# Designing a minibinder for a Steroidobacter iron-sulfur protein

A cysteine sits in a loop at the binding site of this 2Fe-2S iron-sulfur cluster-binding protein from Steroidobacter. The site also takes in an acidic helix and the acidic end of the chain.

Target sequence: MTNEEQSGVAVLVVDDAGERRVRLALGDTVLTTLQDANVAVGSVCGGNMSCGTCHVYIELPGVDCERVRSPEETALLEDSRHFRRDRSRLACQVEVTAALAAARIVVAPDE

Starting minibinder, 89 residues: SLINRIRIALEEEFKGEPVGRKVTEKVMARVYSSDTSGMSREELLHFIAGIIHDHFMEEIGKAKSEEERLKGYRLRKKQILIVKHILLQ

The predicted pose of the binder on its target:
């Protein structure tokens, strides 16, 4: 048995196609792992925190995303019509950890 | 052409902003000096977004305050989204 099969976390993901559990690799960004799972999410800048197109909502009990965003990430998100202060994140700025097993990740509407 | 529409849109949206004029000049110079004829609209978008990103890394490095730095991040995003909307509509 290899550690690679045990290094992922199953996370509930919601997009236009519906809701399903997706295995996300620990230690990678949410953006990279969603792309590997063929979830439609924007990445115009390639994950360089430049464009805001990788906008997702991370709904994790006990976590207020306003407290974890950097000022730069907030600046990119807060003028979006789809901004939700308590859950909006740029998927390229979120590391996949075991705690995400309790999360629901919702792809935000296209920018 | 799409390239000319991009130039015009960037010039109009950021007229009166020194950063906006500089980035438009840099985008046009790089596009005209590169062979973009074989690029899909998505490839061209990523190419131009990279140019805008690199320019603002320089300008953000020159910022003298947090307010000026965050304005740079907002302007960069706005410019990339203008290009996206032209190319992907």
């Amino acid at each position: 048995m290899t550690n690679e099969e045990q290094s992922g976390v199953a996370v509930l993901v919601v997009d236009d196609a519906g809701e399903r559990r997706v295995r996300l690799a620990l230690g990678d960004t949410v953006l990279t792992t969603l792309q590997d799972a063929n979830v439609a999410v924007g990445s115009v800048c390639g994950g360089n925190m430049s464009c805001g197109t990788c906008h997702v909502y991370i709904e994790l009990p006990g976590v207020d995303c306003e407290r974890v965003r950097s000022p730069e990430e907030t600046a990119l998100l807060e003028d979006s019509r789809h901004f939700r202060r308590d859950r909006s994140r740029l998927a390229c700025q979120v590391e996949v950890t075991a705690a995400l097993a309790a999360a629901r990740i919702v792809v935000a509407p296209d920018e | 052409s799409l390239i000319n529409r991009i130039r015009i849109a960037l010039e109009e949206e950021f007229k009166g902003e020194p950063v906006g004029r500089k980035v438009t000049e840099k985008v046009m110079a790089r596009v005209y000096s590169s062979d973009t004829s074989g690029m899909s609209r998505e490839e061209l978008l990523h190419f131009i977004a990279g140019i805008i990103h690199d320019h603002f890394m320089e300008e953000i490095g020159k910022a003298k305050s947090e307010e000026e730095r965050l304005k740079g991040y907002r302007l960069r995003k706005k410019q990339i989204l203008i290009v996206k909307h032209i190319l992907l509509q």

All structures and binding outcomes here are computed predictions, and none has been measured experimentally. Each design edits the working design, meaning the best one so far. Target residues are identified as such, and all others belong to the binder.

## R69H + K84F

Problem: On binder helix 4, Arg69 forms a salt bridge with target Glu72, while Lys84 pairs with target Asp110 and touches target Thr53. What does R69H + K84F do?

Solution: Predicted affinity decreases sharply, and the edits are dropped. His69 hydrogen-bonds to target Glu72 and Phe84 meets target Val44, but both salt bridges disappear, as does the hold of His46 on that valine. Removing two positive charges probably suits this acidic surface poorly, though neither edit is tested alone.

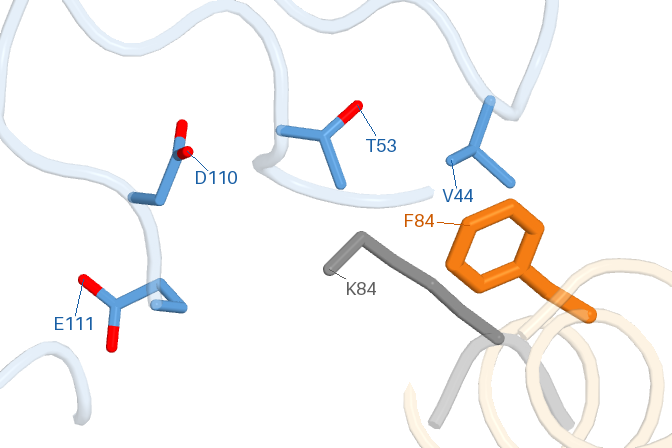
K84F near target Val44, Thr53, Asp110 and Glu111, with the old side chain gray, the new one orange and target residues blue. The close-ups each come from a single predicted structure, whose polar contacts are dashed; the text follows the consensus of the predictions, so the two can differ.

## E66Q + Y73H + L81F

Problem: Along helix 4, Glu66 grazes target Pro71, Tyr73 rests on target Glu72, and Leu81 lies against target Glu111. How does E66Q + Y73H + L81F fare?

Solution: It is predicted to bind worse and is set aside. Phe81 adds contacts with target Cys51, Gly52 and Thr53. His73 still touches target Glu72, but Arg69 loses its packing there. The larger ring at 81 may shift the helix, or the smaller one at 73 may cover the target less well.

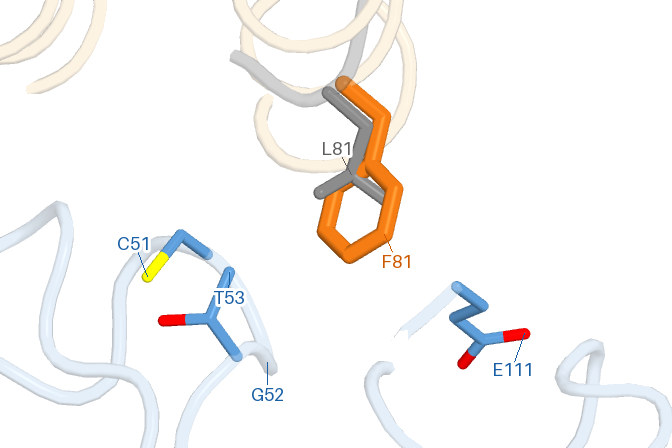
L81F beside target Cys51, Gly52, Thr53 and Glu111.

## L70Y

Problem: Leu70, on helix 4, sits against Pro71 and Glu72 of the target helix. What follows from L70Y?

Solution: The result is a large predicted loss, so leucine stays. Tyr70 touches the same residues, but Arg69 loses its packing against target Glu72 and Arg74 its salt bridge to target Glu78. The ring is probably too bulky to let its neighbours settle.

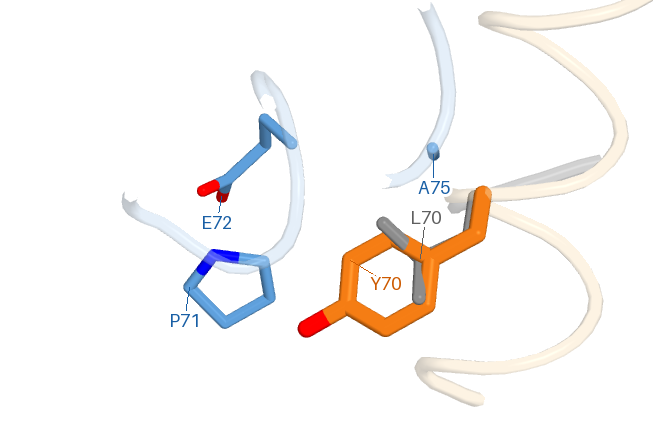
L70Y with target Pro71, Glu72 and Ala75.

## K77R + L88R

Problem: Lys77 touches target Cys51 and Leu76, hydrogen-bonds to that leucine's backbone and pairs with target Asp79. Leu88, farther along helix 4, has no stable contact. How does K77R + L88R compare?

Solution: Predicted affinity increases, and this becomes the working design. Arg77 keeps the bond to target Leu76, forms a salt bridge with target Glu111 and bonds backbone to backbone with target Ser50. Arg88 only brushes target Val44. The broad charged group of Arg77 may help by linking the target's helix and tail.

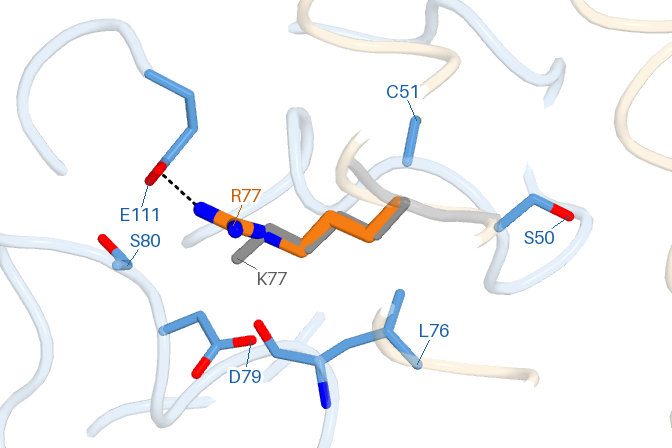
K77R among target Ser50, Cys51, Leu76, Asp79 and Glu111.

## L45K + L81M

Problem: Leu45, on helix 3, leans on target Val44, and Leu81 on target Glu111. What is the effect of L45K + L81M?

Solution: The pair is predicted to impair binding and is discarded. Both positions keep their partners and contacts appear elsewhere, so the contacts do not explain the loss. Charged lysine may be a poorer neighbour for a nonpolar valine.

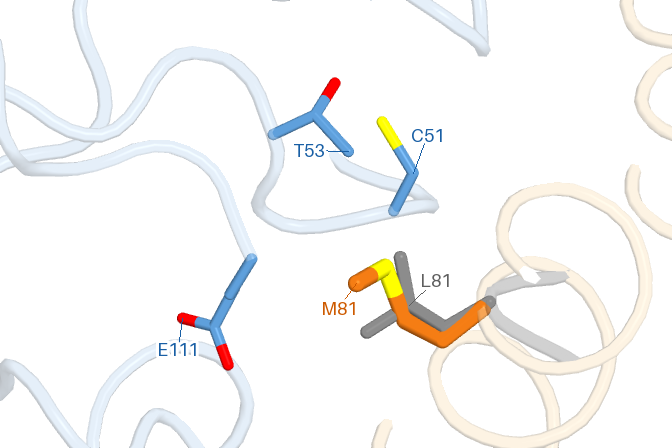
L81M near target Cys51, Thr53 and Glu111.

## L2Y + R30E + R74K

Problem: Leu2 on helix 1 and Arg30 on helix 2 make no lasting target contact. Arg74, on helix 4, touches target Ala75 and pairs with target Glu78 and Asp79. Where does L2Y + R30E + R74K land?

Solution: It comes out ahead in the prediction, and all three edits carry forward. Lys74 retains both salt bridges and also lies against those acidic side chains, while Tyr2 and Glu30 stay off the interface. Lysine may fit more snugly, but the distant edits could contribute through the binder's fold.

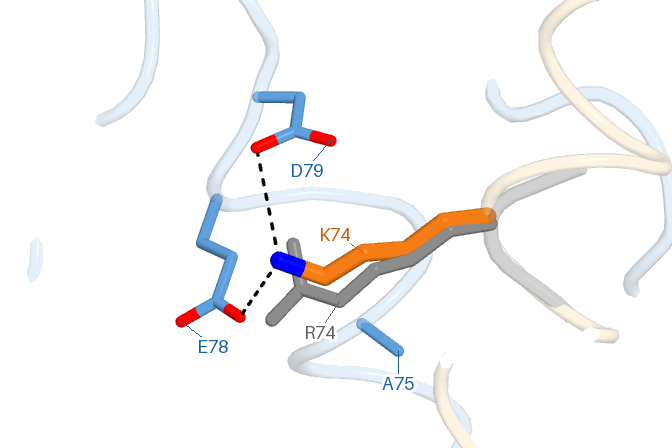
R74K facing target Ala75, Glu78 and Asp79.

## V19I

Problem: Val19, on helix 2, has no persistent contact with the target. What does V19I do?

Solution: Predicted affinity is essentially unchanged, and valine stays. Ile19 is also off the interface, where the fold presumably accommodates one more carbon.

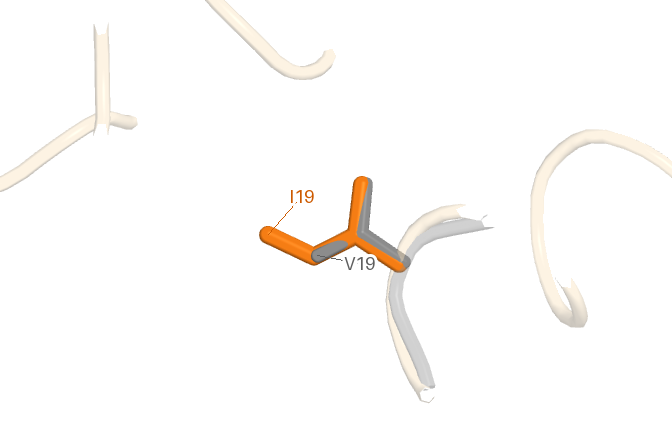
V19I, with no target residue close enough to draw.

## K74I

Problem: Lys74 touches target Ala75 and forms salt bridges with target Glu78 and Asp79. How does K74I fare?

Solution: The prediction is about level, so the working design keeps lysine. Ile74 rests on target Ala75 and Asp79 without either salt bridge. Arg77 picks up a bridge to that aspartate, which may compensate.

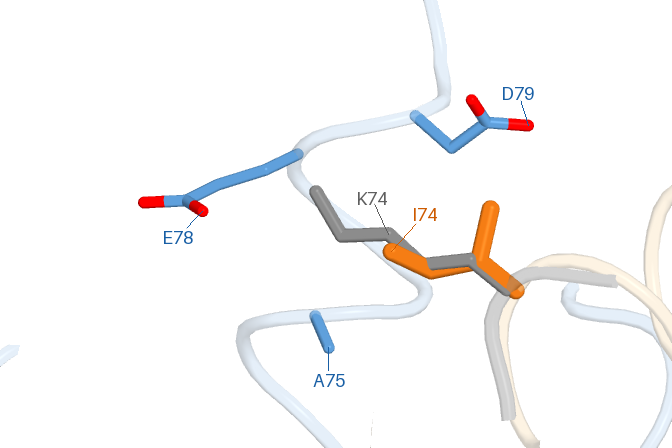
K74I beside target Ala75, Glu78 and Asp79.

## R76M

Problem: Arg76, on helix 4, hydrogen-bonds to the backbone of target Met49 and touches target Ser50. What happens with R76M?

Solution: This edit brings a predicted gain and joins the working design. Met76 gives up the hydrogen bond but stays against target Ser50. His53 now nestles against that serine too, and Tyr73 reaches target Leu76. A flexible, neutral side chain may suit this uncharged stretch of loop better than arginine.

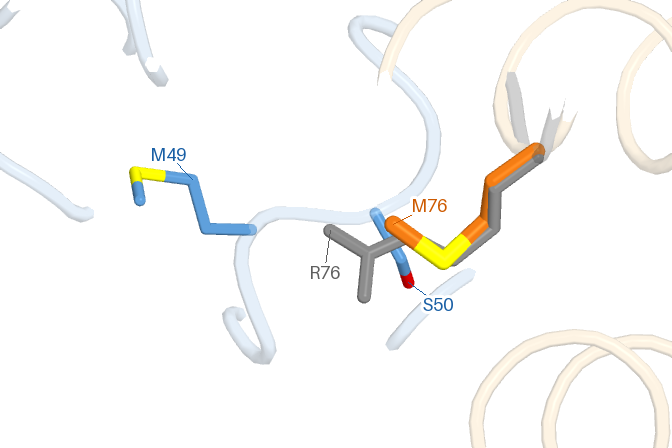
R76M next to target Met49 and Ser50.

## L70I

Problem: Leu70 now contacts target Pro71, Glu72 and Ala75. How does L70I compare?

Solution: The design is predicted to bind about equally well, and leucine remains. Ile70 touches the same residues, suggesting that either branching pattern fits at this size.

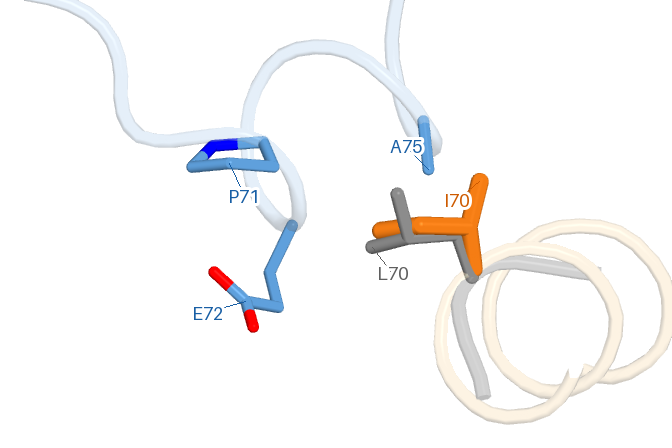
L70I against target Pro71, Glu72 and Ala75.

## K74L + R77N

Problem: Lys74 pairs with target Glu78 and Asp79. Arg77 contacts target Leu76 and Asp79 and pairs with target Glu111. What comes of K74L + R77N?

Solution: Predicted affinity decreases, and neither edit is kept. Leu74 touches target Asp79 and Asn77 bonds to the backbone of target Gly52 and Leu76, but both positions lose their salt bridges. Since isoleucine is tolerated at 74, the likelier cause is losing Arg77, or both charges together.

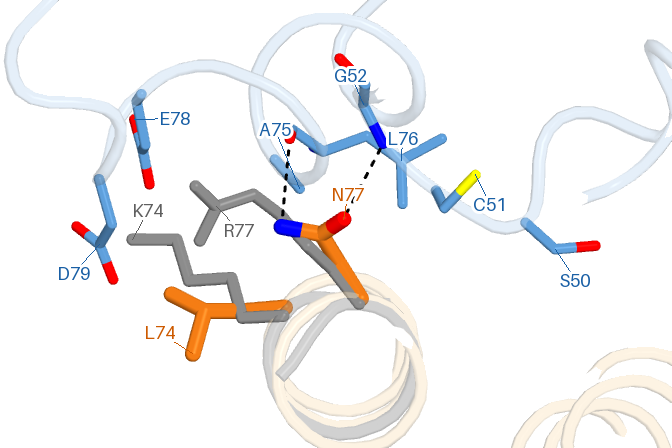
R77N and K74L with target Cys51, Gly52, Leu76, Glu78 and Asp79.

## K74P

Problem: Lys74 still lies across target Ala75, Glu78 and Asp79. What does K74P do?

Solution: Predicted binding holds steady, although proline often strains a helix, and the edit is not adopted. Pro74 touches target Ala75 and Asp79. Arg77 again gains a salt bridge to that aspartate, supporting the idea that it can cover for the missing charge.

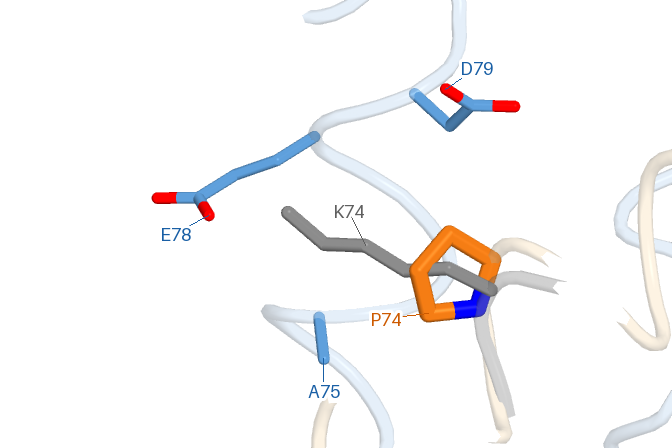
K74P near target Ala75, Glu78 and Asp79.

## G16K + I51L

Problem: Neither Gly16, in a binder loop, nor Ile51, on helix 3, consistently touches the target. What is the effect of G16K + I51L?

Solution: The prediction shows no clear change, and the working design stands. The new residues also lack stable target contacts, which probably explains the tie.

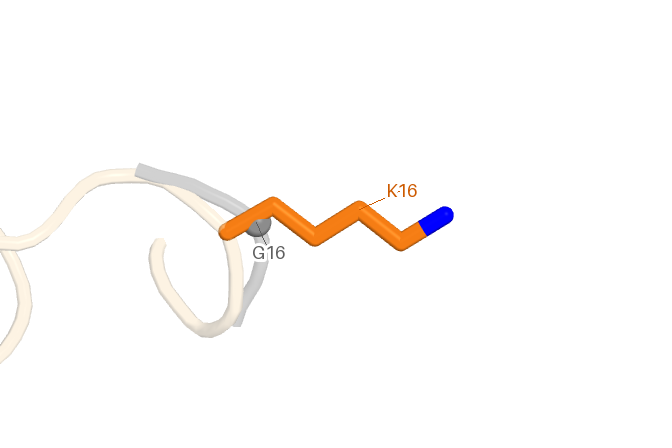
G16K, with no target residue near enough to show.

## L70M + Y73I + K74R

Problem: Leu70 touches target Pro71, Glu72 and Ala75, Tyr73 covers target Glu72 and Leu76, and Lys74 pairs with target Glu78 and Asp79. How does L70M + Y73I + K74R fare?

Solution: It comes out behind in the prediction and is dropped. Met70 loses target Ala75, which Ile73 picks up, and Arg74 keeps both salt bridges. Binder Glu66 now sits close to target Glu72. Repulsion between these acids may contribute, but no single edit can be blamed.

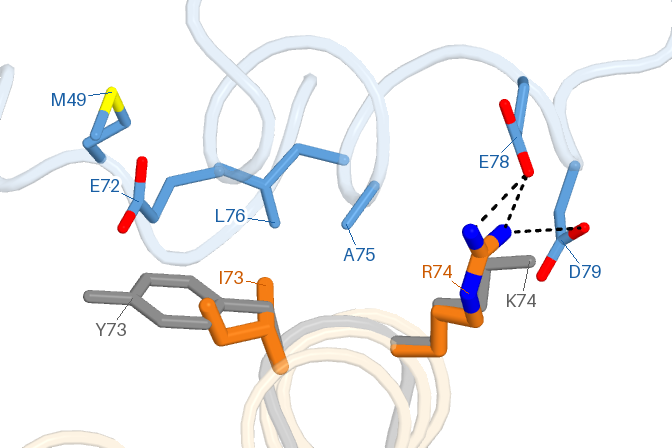
K74R and Y73I with target Glu72, Ala75, Leu76, Glu78 and Asp79.

## R88L

Problem: Arg88 makes glancing contact with target Val44. What happens when R88L restores the starting residue?

Solution: Predicted affinity stays about the same, and arginine is retained. Leu88 has no lasting target contact. This suggests that K77R supplies the earlier predicted gain from K77R + L88R.

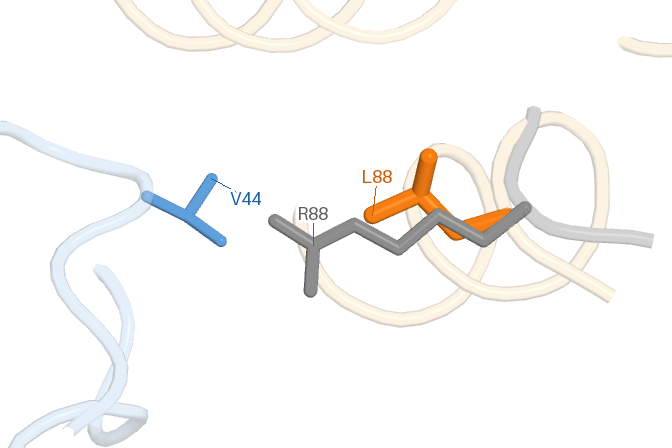
R88L near target Val44.

## L70N + M76T

Problem: Leu70 rests on target Pro71, Glu72 and Ala75, and Met76 on target Ser50. Where does L70N + M76T land?

Solution: The pair is predicted to impair binding severely and is rejected. The binder cannot be placed reliably on the target, so its new contacts are unknown. Small polar side chains may remove nonpolar packing against both helix and loop, though each edit's share is unclear.

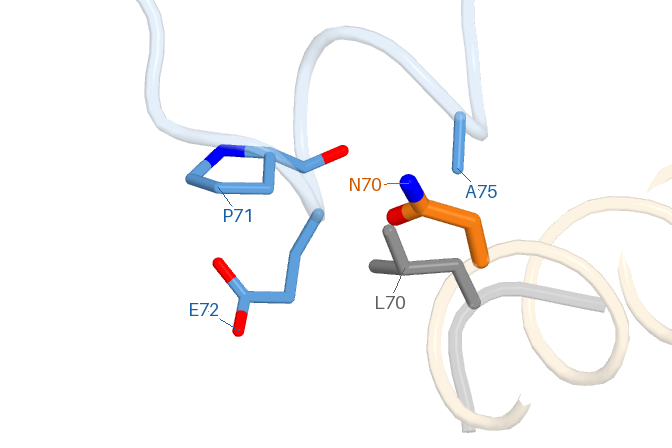
L70N laid onto the earlier design's pose, with target Pro71, Glu72 and Ala75.

## A49E + Y73W

Problem: Ala49, on helix 3, just grazes target Val44, while Tyr73 contacts target Glu72 and Leu76. How does A49E + Y73W compare?

Solution: This design is predicted to bind worse and is not kept. Glu49 touches target Val44 and Cys45 and hydrogen-bonds to target Ser50, and Trp73 adds target Met49. However, Leu70 loses target Ala75 and Lys84 loses target Thr53. The added bulk may displace existing packing, and another negative charge may be unwelcome at an acidic site.

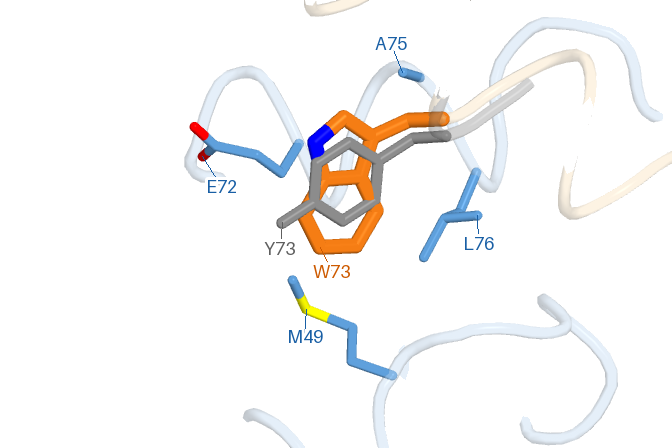
Y73W among target Met49, Glu72, Ala75 and Leu76.

## What this target wants from a binder

The best design overall carries L2Y + R30E + R74K + R76M + K77R + L88R. It is predicted to bind far better than the start, with a confidently modelled interface.

Final sequence: SYINRIRIALEEEFKGEPVGRKVTEKVMAEVYSSDTSGMSREELLHFIAGIIHDHFMEEIGKAKSEEERLKGYKLMRKQILIVKHILRQ

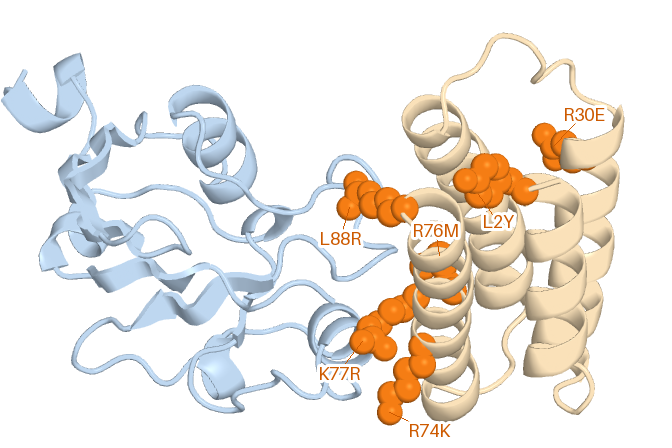
The whole final complex, with the target pale blue, the binder pale orange and side chains that differ from the start as orange spheres.

The predictions favor a binder whose helix 4 presents positive charges to the target's acids: Arg69 to target Glu72, Arg77 to target Glu111 and Lys84 to target Asp110. Lys74 pairs with target Glu78 and Asp79, but isoleucine or proline does about as well there with Arg77 present.

Between these charges, the predictions favor closely fitting, uncharged side chains. Position 70 suits leucine or isoleucine against the target helix, and position 76 suits methionine over arginine beside target Ser50. Tyr73, Ile80 and Leu81 complete the packing, and His85 bonds to the backbone of target Glu111. From helix 3, Leu45 and His46 hold target Val44, while His53 meets target Ser50.

The clearest thing to avoid is tyrosine at 70. Combined edits also argue, less directly, against small polar residues at both 70 and 76, against stripping the charges from 69 and 84 or from 74 and 77, and against added bulk at 49, 73 or 81. Extra contacts alone do not assure higher predicted affinity.